A protein surface that mixes charged and hydrophobic groups poses a double problem: a binder must cover the apolar side chains without stripping water from nearby charges and leaving them unpaired. The site examined here, on a cyclophilin-like domain-containing protein from Pediococcus, was of this kind, and the binder was an antibody Fv. All structures and binding outcomes were computed, and none was measured experimentally.

The target sequence was: MKITFNESAYLLEPEKNHTAAAIQKKFPQTLTLQRRGDIEYYAKLAFQPVTVGVTTTAQIHAGGLYYYEDWNVLSFQLQGADITPFKMIYLGELESTFVRLLRDAQSELTVKLSND

The starting Fv was: VH: QVQLQQSGPRLVRPSQTLSLTCAISGDSITTSTAAWSWIRQSPSRGLEWLGRTRYSGSWYNDYAVSVKSRITVNPDTSRNQFTLQLNSVTPEDTALYYCARPYDYFQGFDIWGQGTLVTVSS VL: QSALTQPASVSGSPGQSITISCTGTSSDSGNILIVSWYQQHPDKAPKVLLYENSERASGVSSRFSGSKSGNTASLTISGLQAEDQADYHCSSKGSNGEMVFGGGTKLTVL

Structure prediction before any mutation:
């Protein structure tokens, strides 16, 4: 999986789960990310990936990419948090160089997600 | 605009059940990001979160340990409202009771009901 | 967080800046302090000022700002005005998905 931001590419090894696979089947996708404080960037998906039987977690860590079913969003996490009783699906780990860029980035930004 | 309107008795006898209702307008009780909460306030304890009901494919309830054995929070989807039941009350349950909606899963409360002062007295 | 500690009272004169602290416990690994702040005037419901340590709610004056350092969050009110005289509360996520409030701080504007 490849994330393109400002003409630079960053790689992510997707988790082996049905939700990650369903999201990748819709690639390429261009997403407008919204910043939420020092916590995350997020974007709503135009489709609802399958989630039945997929492991969830309330323990969020900085640098993780997650799917939050309740809002139907991809979440690019900048901080760790315990979000109990809520839960997300872990999709993979963002490159640390990309996370550092996101920490200093603007409130709205555009990324392209692709399988290459 | 989302609003929460509270109703229920203001005087309750010791050992009885305190029951309050919170009606929701401008939002649906099945909103998956909402955790419809009850909070009370007294001079001795300040603000005290009591519990919530939330919808995420099913109904889930979470309660404060201090009241867990006595509390029930019930959703009513047909009336778009939720209730607080607190059993076996004592004068220490005398408080100003609020219903509230959290902003998101970090649960800052952005919408509050008007408050109901409930007195528990003989 | 199992408890949030606030000073019982603070005071300031019009035009000054004041700061109210909210200190959590560091007992839970991975339980980062994320605080919301509320203003409450007499006989009114609390009104949210800030989310997520520093994000102002819609319609809240930029005179209200927030920060976090370690396990202490701070609310700063600059350009203090008479209408700022109120009680101020903080809240954070506690154990097992419970919510916790601080004891509250009474702000007196002299």
């Amino acid at each position: 999986m490849k994330i393109t931001f400002n003409e630079s590419a960053y790689l992510l090894e997707p988790e082996k789960n049905h939700t990650a696979a369903a999201i990748q089947k819709k690639f390429p996708q261009t997403l407008t990310l919204q910043r939420r404080g020092d916590i995350e960037y997020y974007a709503k998906l135009a489709f609802q990936p399958v989630t039945v039987g997929v492991t969830t977690t309330a323990q969020i860590h900085a640098g993780g990419l997650y799917y939050y079913e309740d809002w139907n969003v991809l979440s690019f996490q900048l901080q760790g948090a315990d979000i109990t009783p809520f839960k997300m699906i872990y999709l993979g780990e963002l490159e640390s160089t990309f996370v550092r860029l996101l920490r200093d980035a603007q409130s709205e930004l555009t990324v392209k997600l692709s399988n290459d | 605009q989302v609003q929460l309107q509270q109703s229920g008795p203001r005087l309750v006898r010791p050992s009885q059940t305190l029951s309050l209702t919170c009606a929701i307008s401008g939002d649906s009780i099945t909103t998956s990001t909402a955790a419809w909460s009850w909070i009370r306030q007294s001079p001795s304890r300040g603000l005290e979160w009591l519990g919530r009901t939330r919808y995420s494919g099913s109904w889930y309830n979470d309660y404060a340990v201090s009241v867990k054995s006595r509390i029930t929070v019930n959703p009513d989807t047909s009336r778009n409202q939720f209730t607080l039941q607190l059993n076996s009350v004592t004068p220490e349950d005398t408080a100003l009771y609020y219903c509230a909606r959290p902003y998101d899963y970090f649960q800052g409360f952005d919408i509050w009901g008007q408050g109901t002062l409930v007195t528990v007295s003989s | 967080q199992s408890a949030l500690t606030q000073p019982a009272s603070v005071s300031g004169s019009p035009g000054q800046s004041i700061t109210i602290s909210c200190t959590g416990t560091s007992s839970d690994s991975g339980n980062i302090l994320i605080v919301s702040w509320y203003q409450q005037h007499p006989d009114k419901a609390p009104k949210v000022l800030l989310y997520e340590n520093s994000e102002r709610a819609s319609g809240v004056s930029s005179r209200f700002s927030g920060s976090k350092s370690g396990n202490t969050a701070s609310l700063t009110i600059s350009g203090l005005q008479a209408e700022d005289q109120a009680d101020y509360h903080c809240s954070s996520k506690g154990s097992n998905g419970e919510m916790v409030f601080g004891g509250g701080t009474k702000l007196t504007v002299l």

Numbering is sequential along each chain rather than by an antibody scheme. Binder residues carry the prefix VH or VL, and unprefixed residues belong to the target. Each step was built on, and compared with, the best design so far, termed the reference.

In the first step, swapping in VH R54I+S56M left the Fv a weaker predicted binder. In CDR-H2, VH R54 had rested against P85 and F86, while VH S56 grazed D70 and K87. The variant could not be placed reliably on the target, and the effects of the two hydrophobic replacements could not be separated.

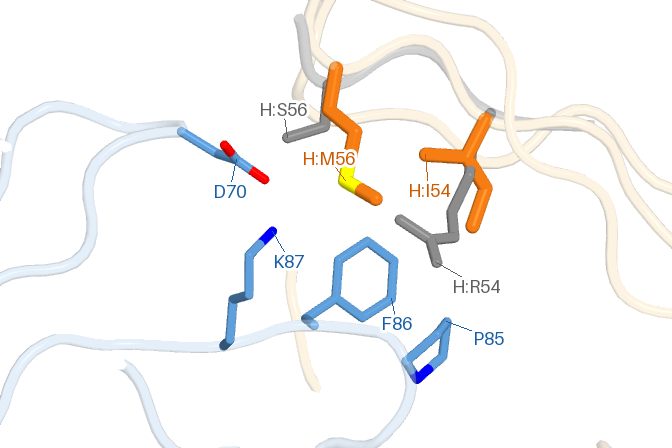
VH R54I+S56M overlaid on the reference pose near D70, P85, F86 and K87, with old side chains gray, new ones orange and target residues blue. Here and below, any dashes link polar atoms that lie close in one sampled model; a bond that most other predictions lack is treated as absent in the text.

The VH S32R + VL I34P variant seemed, in the prediction, to bind less strongly than the reference. VH S32 in CDR-H1 had lain against D70, and VL I34 in CDR-L1 against I39. An arginine might have paired with the aspartate, but no dependable pose emerged to support that idea.

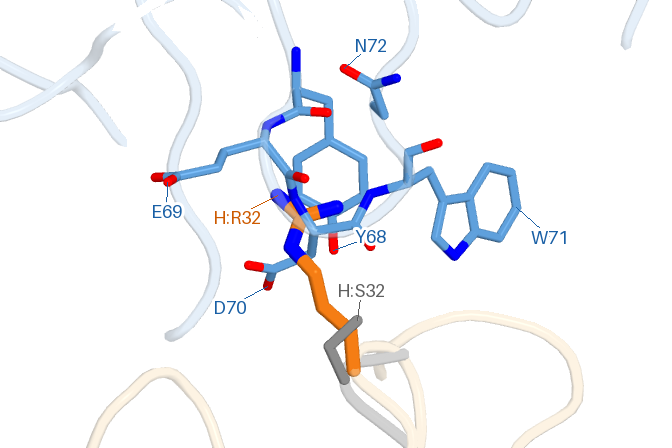
VH S32R overlaid on the reference pose beside target residues Y68 to N72.

Evaluating VH P102I+F106Y suggested better predicted binding, and this CDR-H3 variant became the reference. VH P102 had made no consistent contact, whereas the isoleucine reached F86. VH F106 had touched R36, I39, A81 and I83; the tyrosine lay against R36 and hydrogen-bonded to it. Nearby, VH Q107 gained a hydrogen bond to the I83 backbone. Either the added apolar contact or the new hydroxyl could have accounted for the gain.

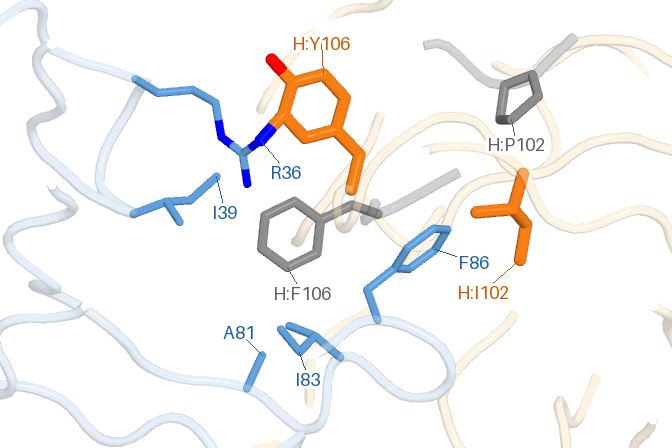
VH P102I+F106Y with target residues R36, I39, A81, I83 and F86.

The expected effect of VH D104G + VL I32G on affinity was beneficial, and both substitutions were carried forward. VH D104 had formed a salt bridge with R36, hydrogen-bonded to Y68 and contacted W71, whereas the glycine only skimmed Y68, W71 and F86. VH Y105 and VH Y106 now met W71, although the two hydrogen bonds gained in the previous step were lost. VL position 32 brushed Q79 both before and after. Glycine may have let CDR-H3 settle against the aromatic patch, but the VL substitution could also have contributed, since VL N31 gained contact with G80.

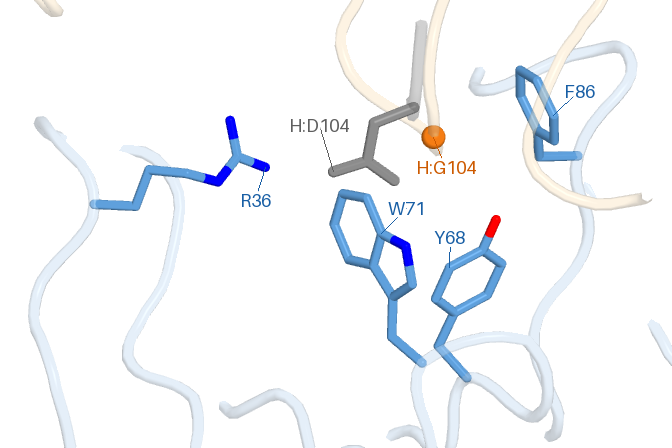
VH D104G with target residues R36, Y68, W71 and F86.

Predicted affinity for the VH S56K variant went up, making it the reference. The serine had lacked a stable partner, while the lysine formed salt bridges with E69 and D70. Because this substitution was made alone, the gain could reasonably be attributed to a long, positive side chain reaching the acidic pair on the target's helix.

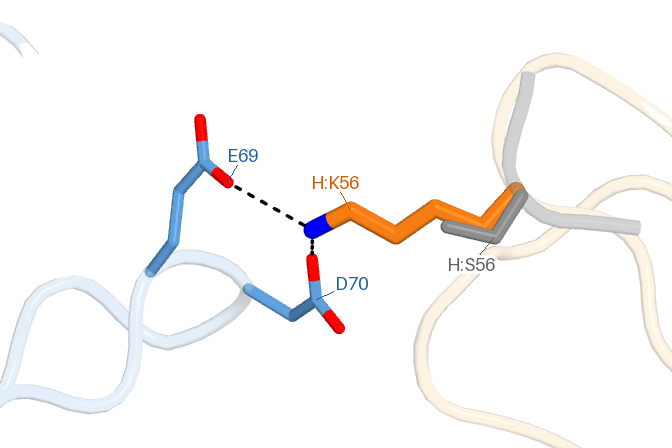
VH S56K with target residues E69 and D70.

Introducing VL N31R+G97N gave a weaker modelled binder, which was set aside. The arginine kept the contacts of VL N31 with G80 and A81 and added D82. In CDR-L3, VL N97 hydrogen-bonded to T84, which the glycine had scarcely reached. However, VH A35 lost contact with P85 and F86, so the local gains may have come at the expense of packing elsewhere.

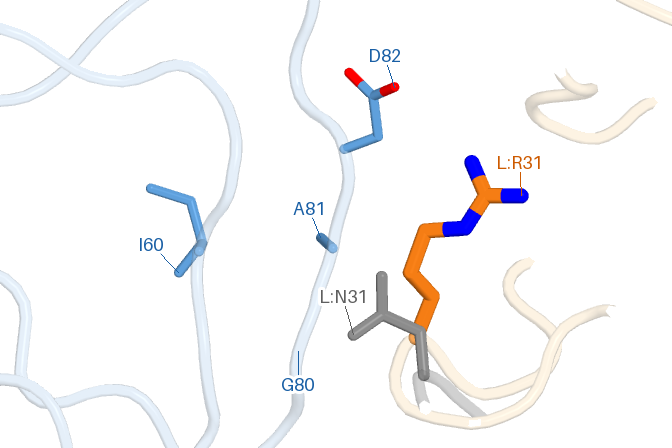
VL N31R with target residues I60, G80, A81 and D82.

The VH G104I variant appeared, by computation, to bind far less strongly than the reference. The glycine had sat just within reach of Y68, W71 and F86, and with isoleucine no reliable complex was obtained. A branched side chain probably crowded these rings or disfavored a backbone conformation open to glycine.

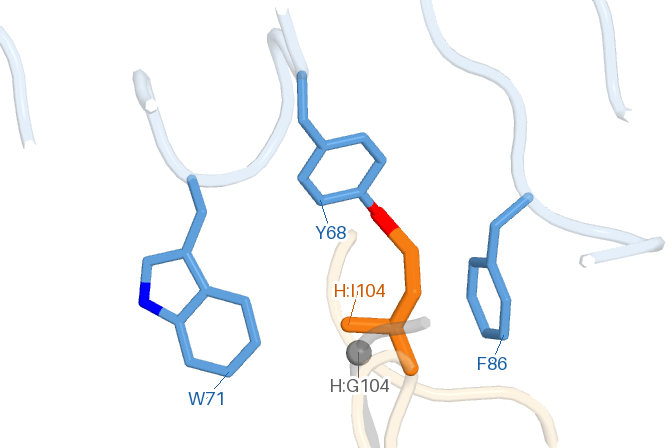
VH G104I with target residues Y68, W71 and F86.

Assessment of VH S32F+G104W pointed to much poorer predicted binding. Phenylalanine removed the hydroxyl of VH S32, a residue that had hydrogen-bonded to D70, and tryptophan put a large ring where glycine had bordered the aromatic patch. The pose was uncertain. Crowding at VH position 104 was again plausible, though either substitution could have been responsible.

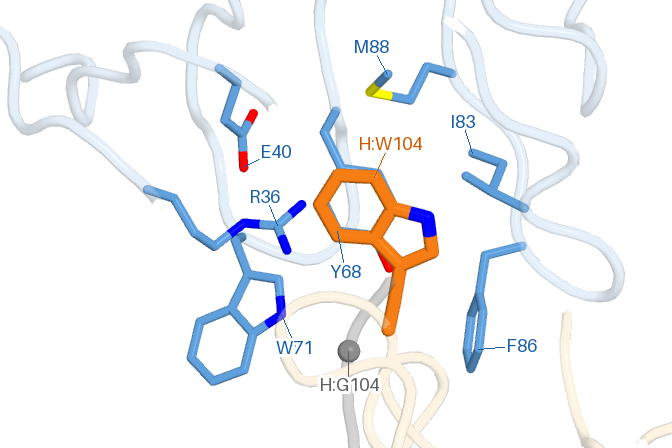
VH G104W among target residues R36, E40, Y68, W71, I83, F86 and M88.

Essentially no effect on affinity was expected from VH A35L, and the reference was retained. Leucine at this CDR-H1 position met P85 and F86, as alanine had. VH T33 gained contact with Y68 and VL S54 with D38, but VH R54 no longer lay against P85, nor VH I102 against F86. The larger side chain apparently redistributed contacts without net benefit.

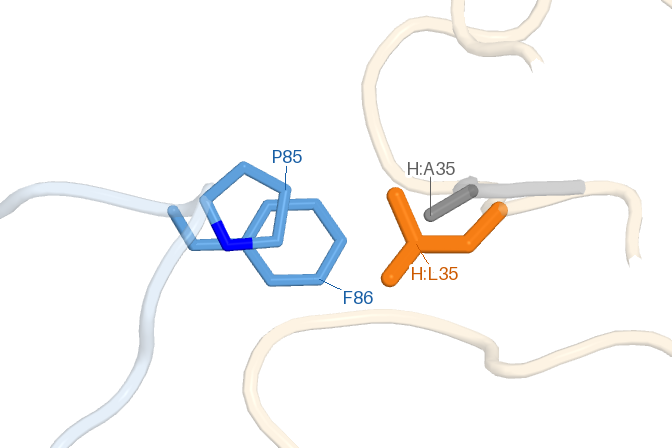
VH A35L with target residues P85 and F86.

Predicted affinity for VH T33P + VL G97N fell sharply. The proline kept the threonine's contacts with D70 and W71 and added F86, and the asparagine rested on T84. Yet VH A35 parted from P85 and F86, and VH R54 lost its hydrogen bond to the P85 backbone. Proline may have distorted CDR-H1, although the same VH A35 contacts had also disappeared in the earlier variant carrying VL G97N.

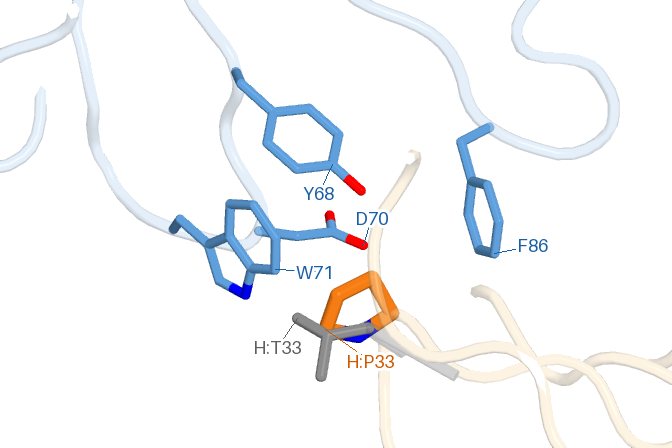
VH T33P with target residues Y68, D70, W71 and F86.

Swapping in VL I34P alone left a weaker predicted binder. The isoleucine had spanned I39, Q79 and A81, of which proline retained only A81. The hydrogen bond from VH R54 to P85 and the contact of VH Y105 with F86 were also lost. Proline's shorter reach and constrained backbone were likely causes, and may have contributed in the second step too.

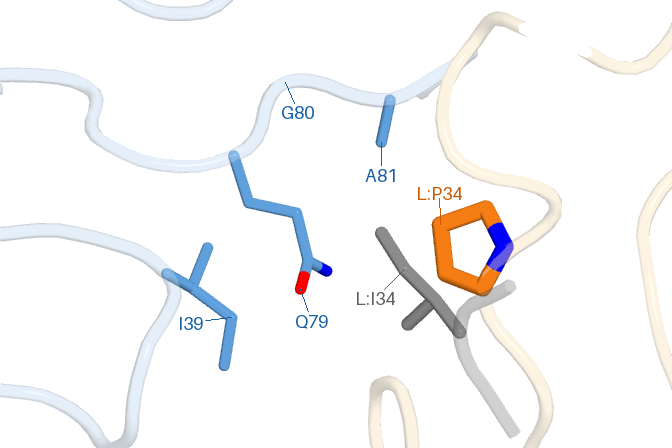
VL I34P with target residues I39, Q79, G80 and A81.

As modelled, VH G104V + VL N31Q seemed to bind much less strongly than the reference. The valine only grazed W71, and both VH Y103 and VH Y105 lost their contact with that ring. The glutamine found no steady partner, whereas VL N31 had lain against G80 and A81. The result fitted a need for glycine at VH position 104, without isolating it.

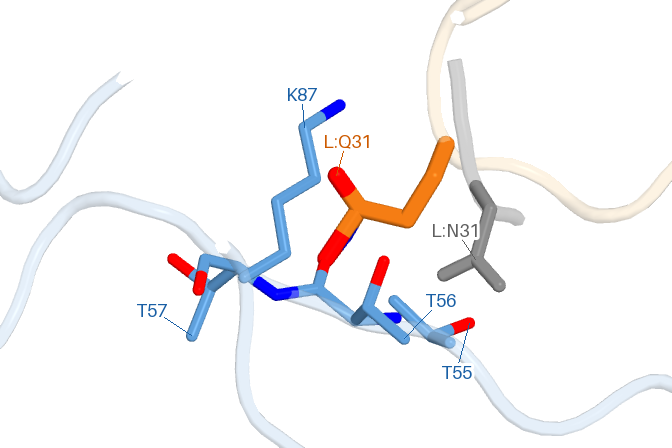
VL N31Q, with the reference Fv overlaid on the variant's pose and target residues T55, T56, T57 and K87 drawn.

Evaluating VH Q107G + VL G97N suggested far poorer predicted binding. VH Q107 had rested on I83, and VL G97 had lightly touched D82 and T84. No trustworthy pose was available to explain the loss, although both substitutions altered residues facing the same target loop.

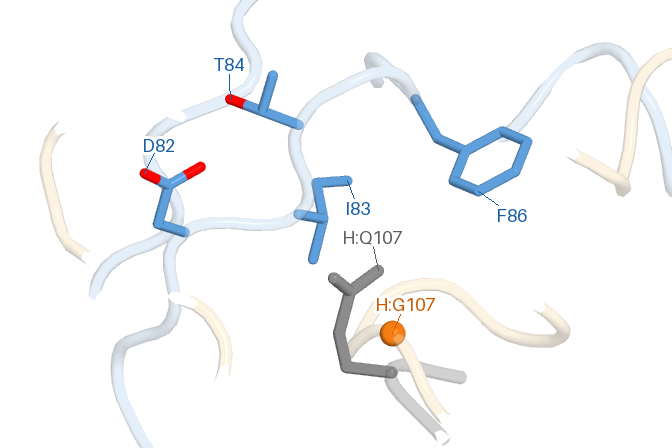
VH Q107G overlaid on the reference pose near D82, I83, T84 and F86.

The computed effect of VH K56R + VL N31R on affinity was strongly detrimental. VH K56 had paired with E69 and D70, and VL N31 had contacted G80 and A81; the variant could not be positioned with confidence. Arginine preserved the lysine's charge but perhaps not its fit. VL N31R had already appeared in an unfavorable pair, however, so the cause remained unresolved.

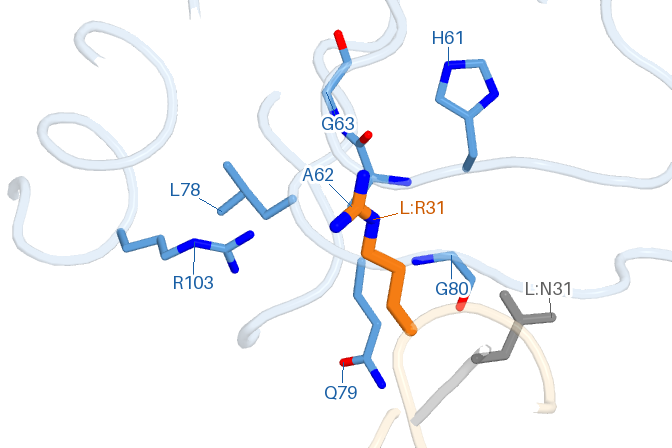
VL N31R overlaid on the reference pose near H61, A62, G63, L78, Q79, G80 and R103.

Predicted affinity for the VH A34W variant rose, and it became the reference. Like the alanine, the tryptophan made only marginal contact with F86, so direct packing did not explain the gain. VH R52 acquired a hydrogen bond to the T84 backbone, and VH Y106 left W71 to contact I39 and hydrogen-bond to E40, while VH A35 lost P85 and F86. The bulky CDR-H1 residue may have acted indirectly, by repositioning neighboring loops.

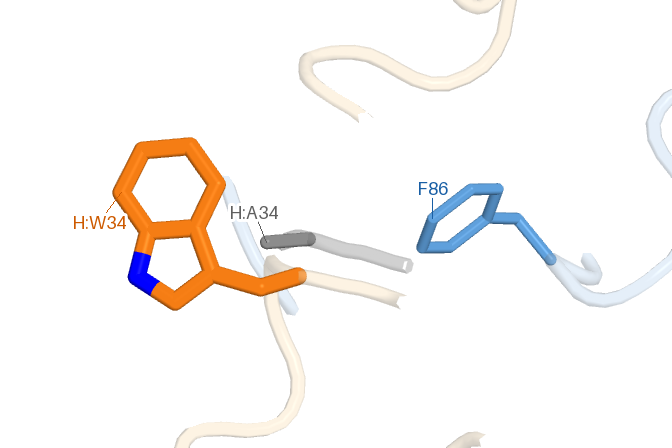
VH A34W with target residue F86.

Introducing VH Y105L+Y106D left the Fv a far weaker predicted binder. VH Y105 had hydrogen-bonded to E40 and nestled among Y68, W71, I83, F86 and M88. VH Y106 had hydrogen-bonded to E40 and Q77 while lying against R36, I39, A81 and I83. The variant had no well-defined pose. Leucine lacked both ring and hydroxyl, and aspartate would presumably have placed a negative charge near E40.

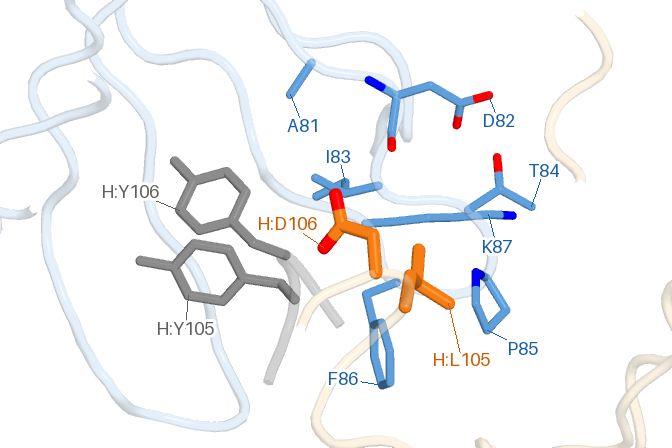
VH Y105L+Y106D overlaid on the reference pose beside target residues D82 to K87.

The best design overall therefore carried VH A34W+S56K+P102I+D104G+F106Y and VL I32G, and was predicted to bind far better than the starting Fv, with a confidently modelled interface.

Its sequence was: VH: QVQLQQSGPRLVRPSQTLSLTCAISGDSITTSTWAWSWIRQSPSRGLEWLGRTRYKGSWYNDYAVSVKSRITVNPDTSRNQFTLQLNSVTPEDTALYYCARIYGYYQGFDIWGQGTLVTVSS VL: QSALTQPASVSGSPGQSITISCTGTSSDSGNGLIVSWYQQHPDKAPKVLLYENSERASGVSSRFSGSKSGNTASLTISGLQAEDQADYHCSSKGSNGEMVFGGGTKLTVL

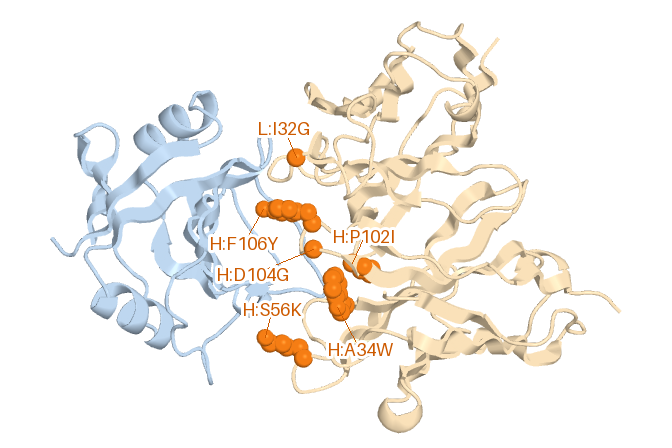
The final complex, with the target pale blue, the Fv pale orange and side chains that differ from the start as orange spheres.

Taken together, the predictions favored an interface centered on tyrosines at VH 105 and VH 106, whose rings covered apolar surface while hydrogen bonds satisfied E40. Around them, the preferred design had an aliphatic residue at VH 102 against F86, glycine at VH 104, glutamine at VH 107 bonding to the backbone of I83 and T84, and tryptophan at VH 34 in an apparently indirect role. The acidic helix was matched by lysine at VH 56, supported by VH R54 and the small, polar VH S32. In CDR-L1, VL N31 and VL G32 lay along the Q79 to A81 loop, with VL I34 covering I39.

The predictions disfavored bulk at VH 104 and proline at VL 34. On the weaker evidence of paired substitutions, they also argued against replacing the central tyrosines or enlarging VL N31 and VL G97. Additional contacts at a substituted position did not by themselves signal better predicted binding, and the favored side chains appeared to be those that also kept the surrounding loops well seated on the target.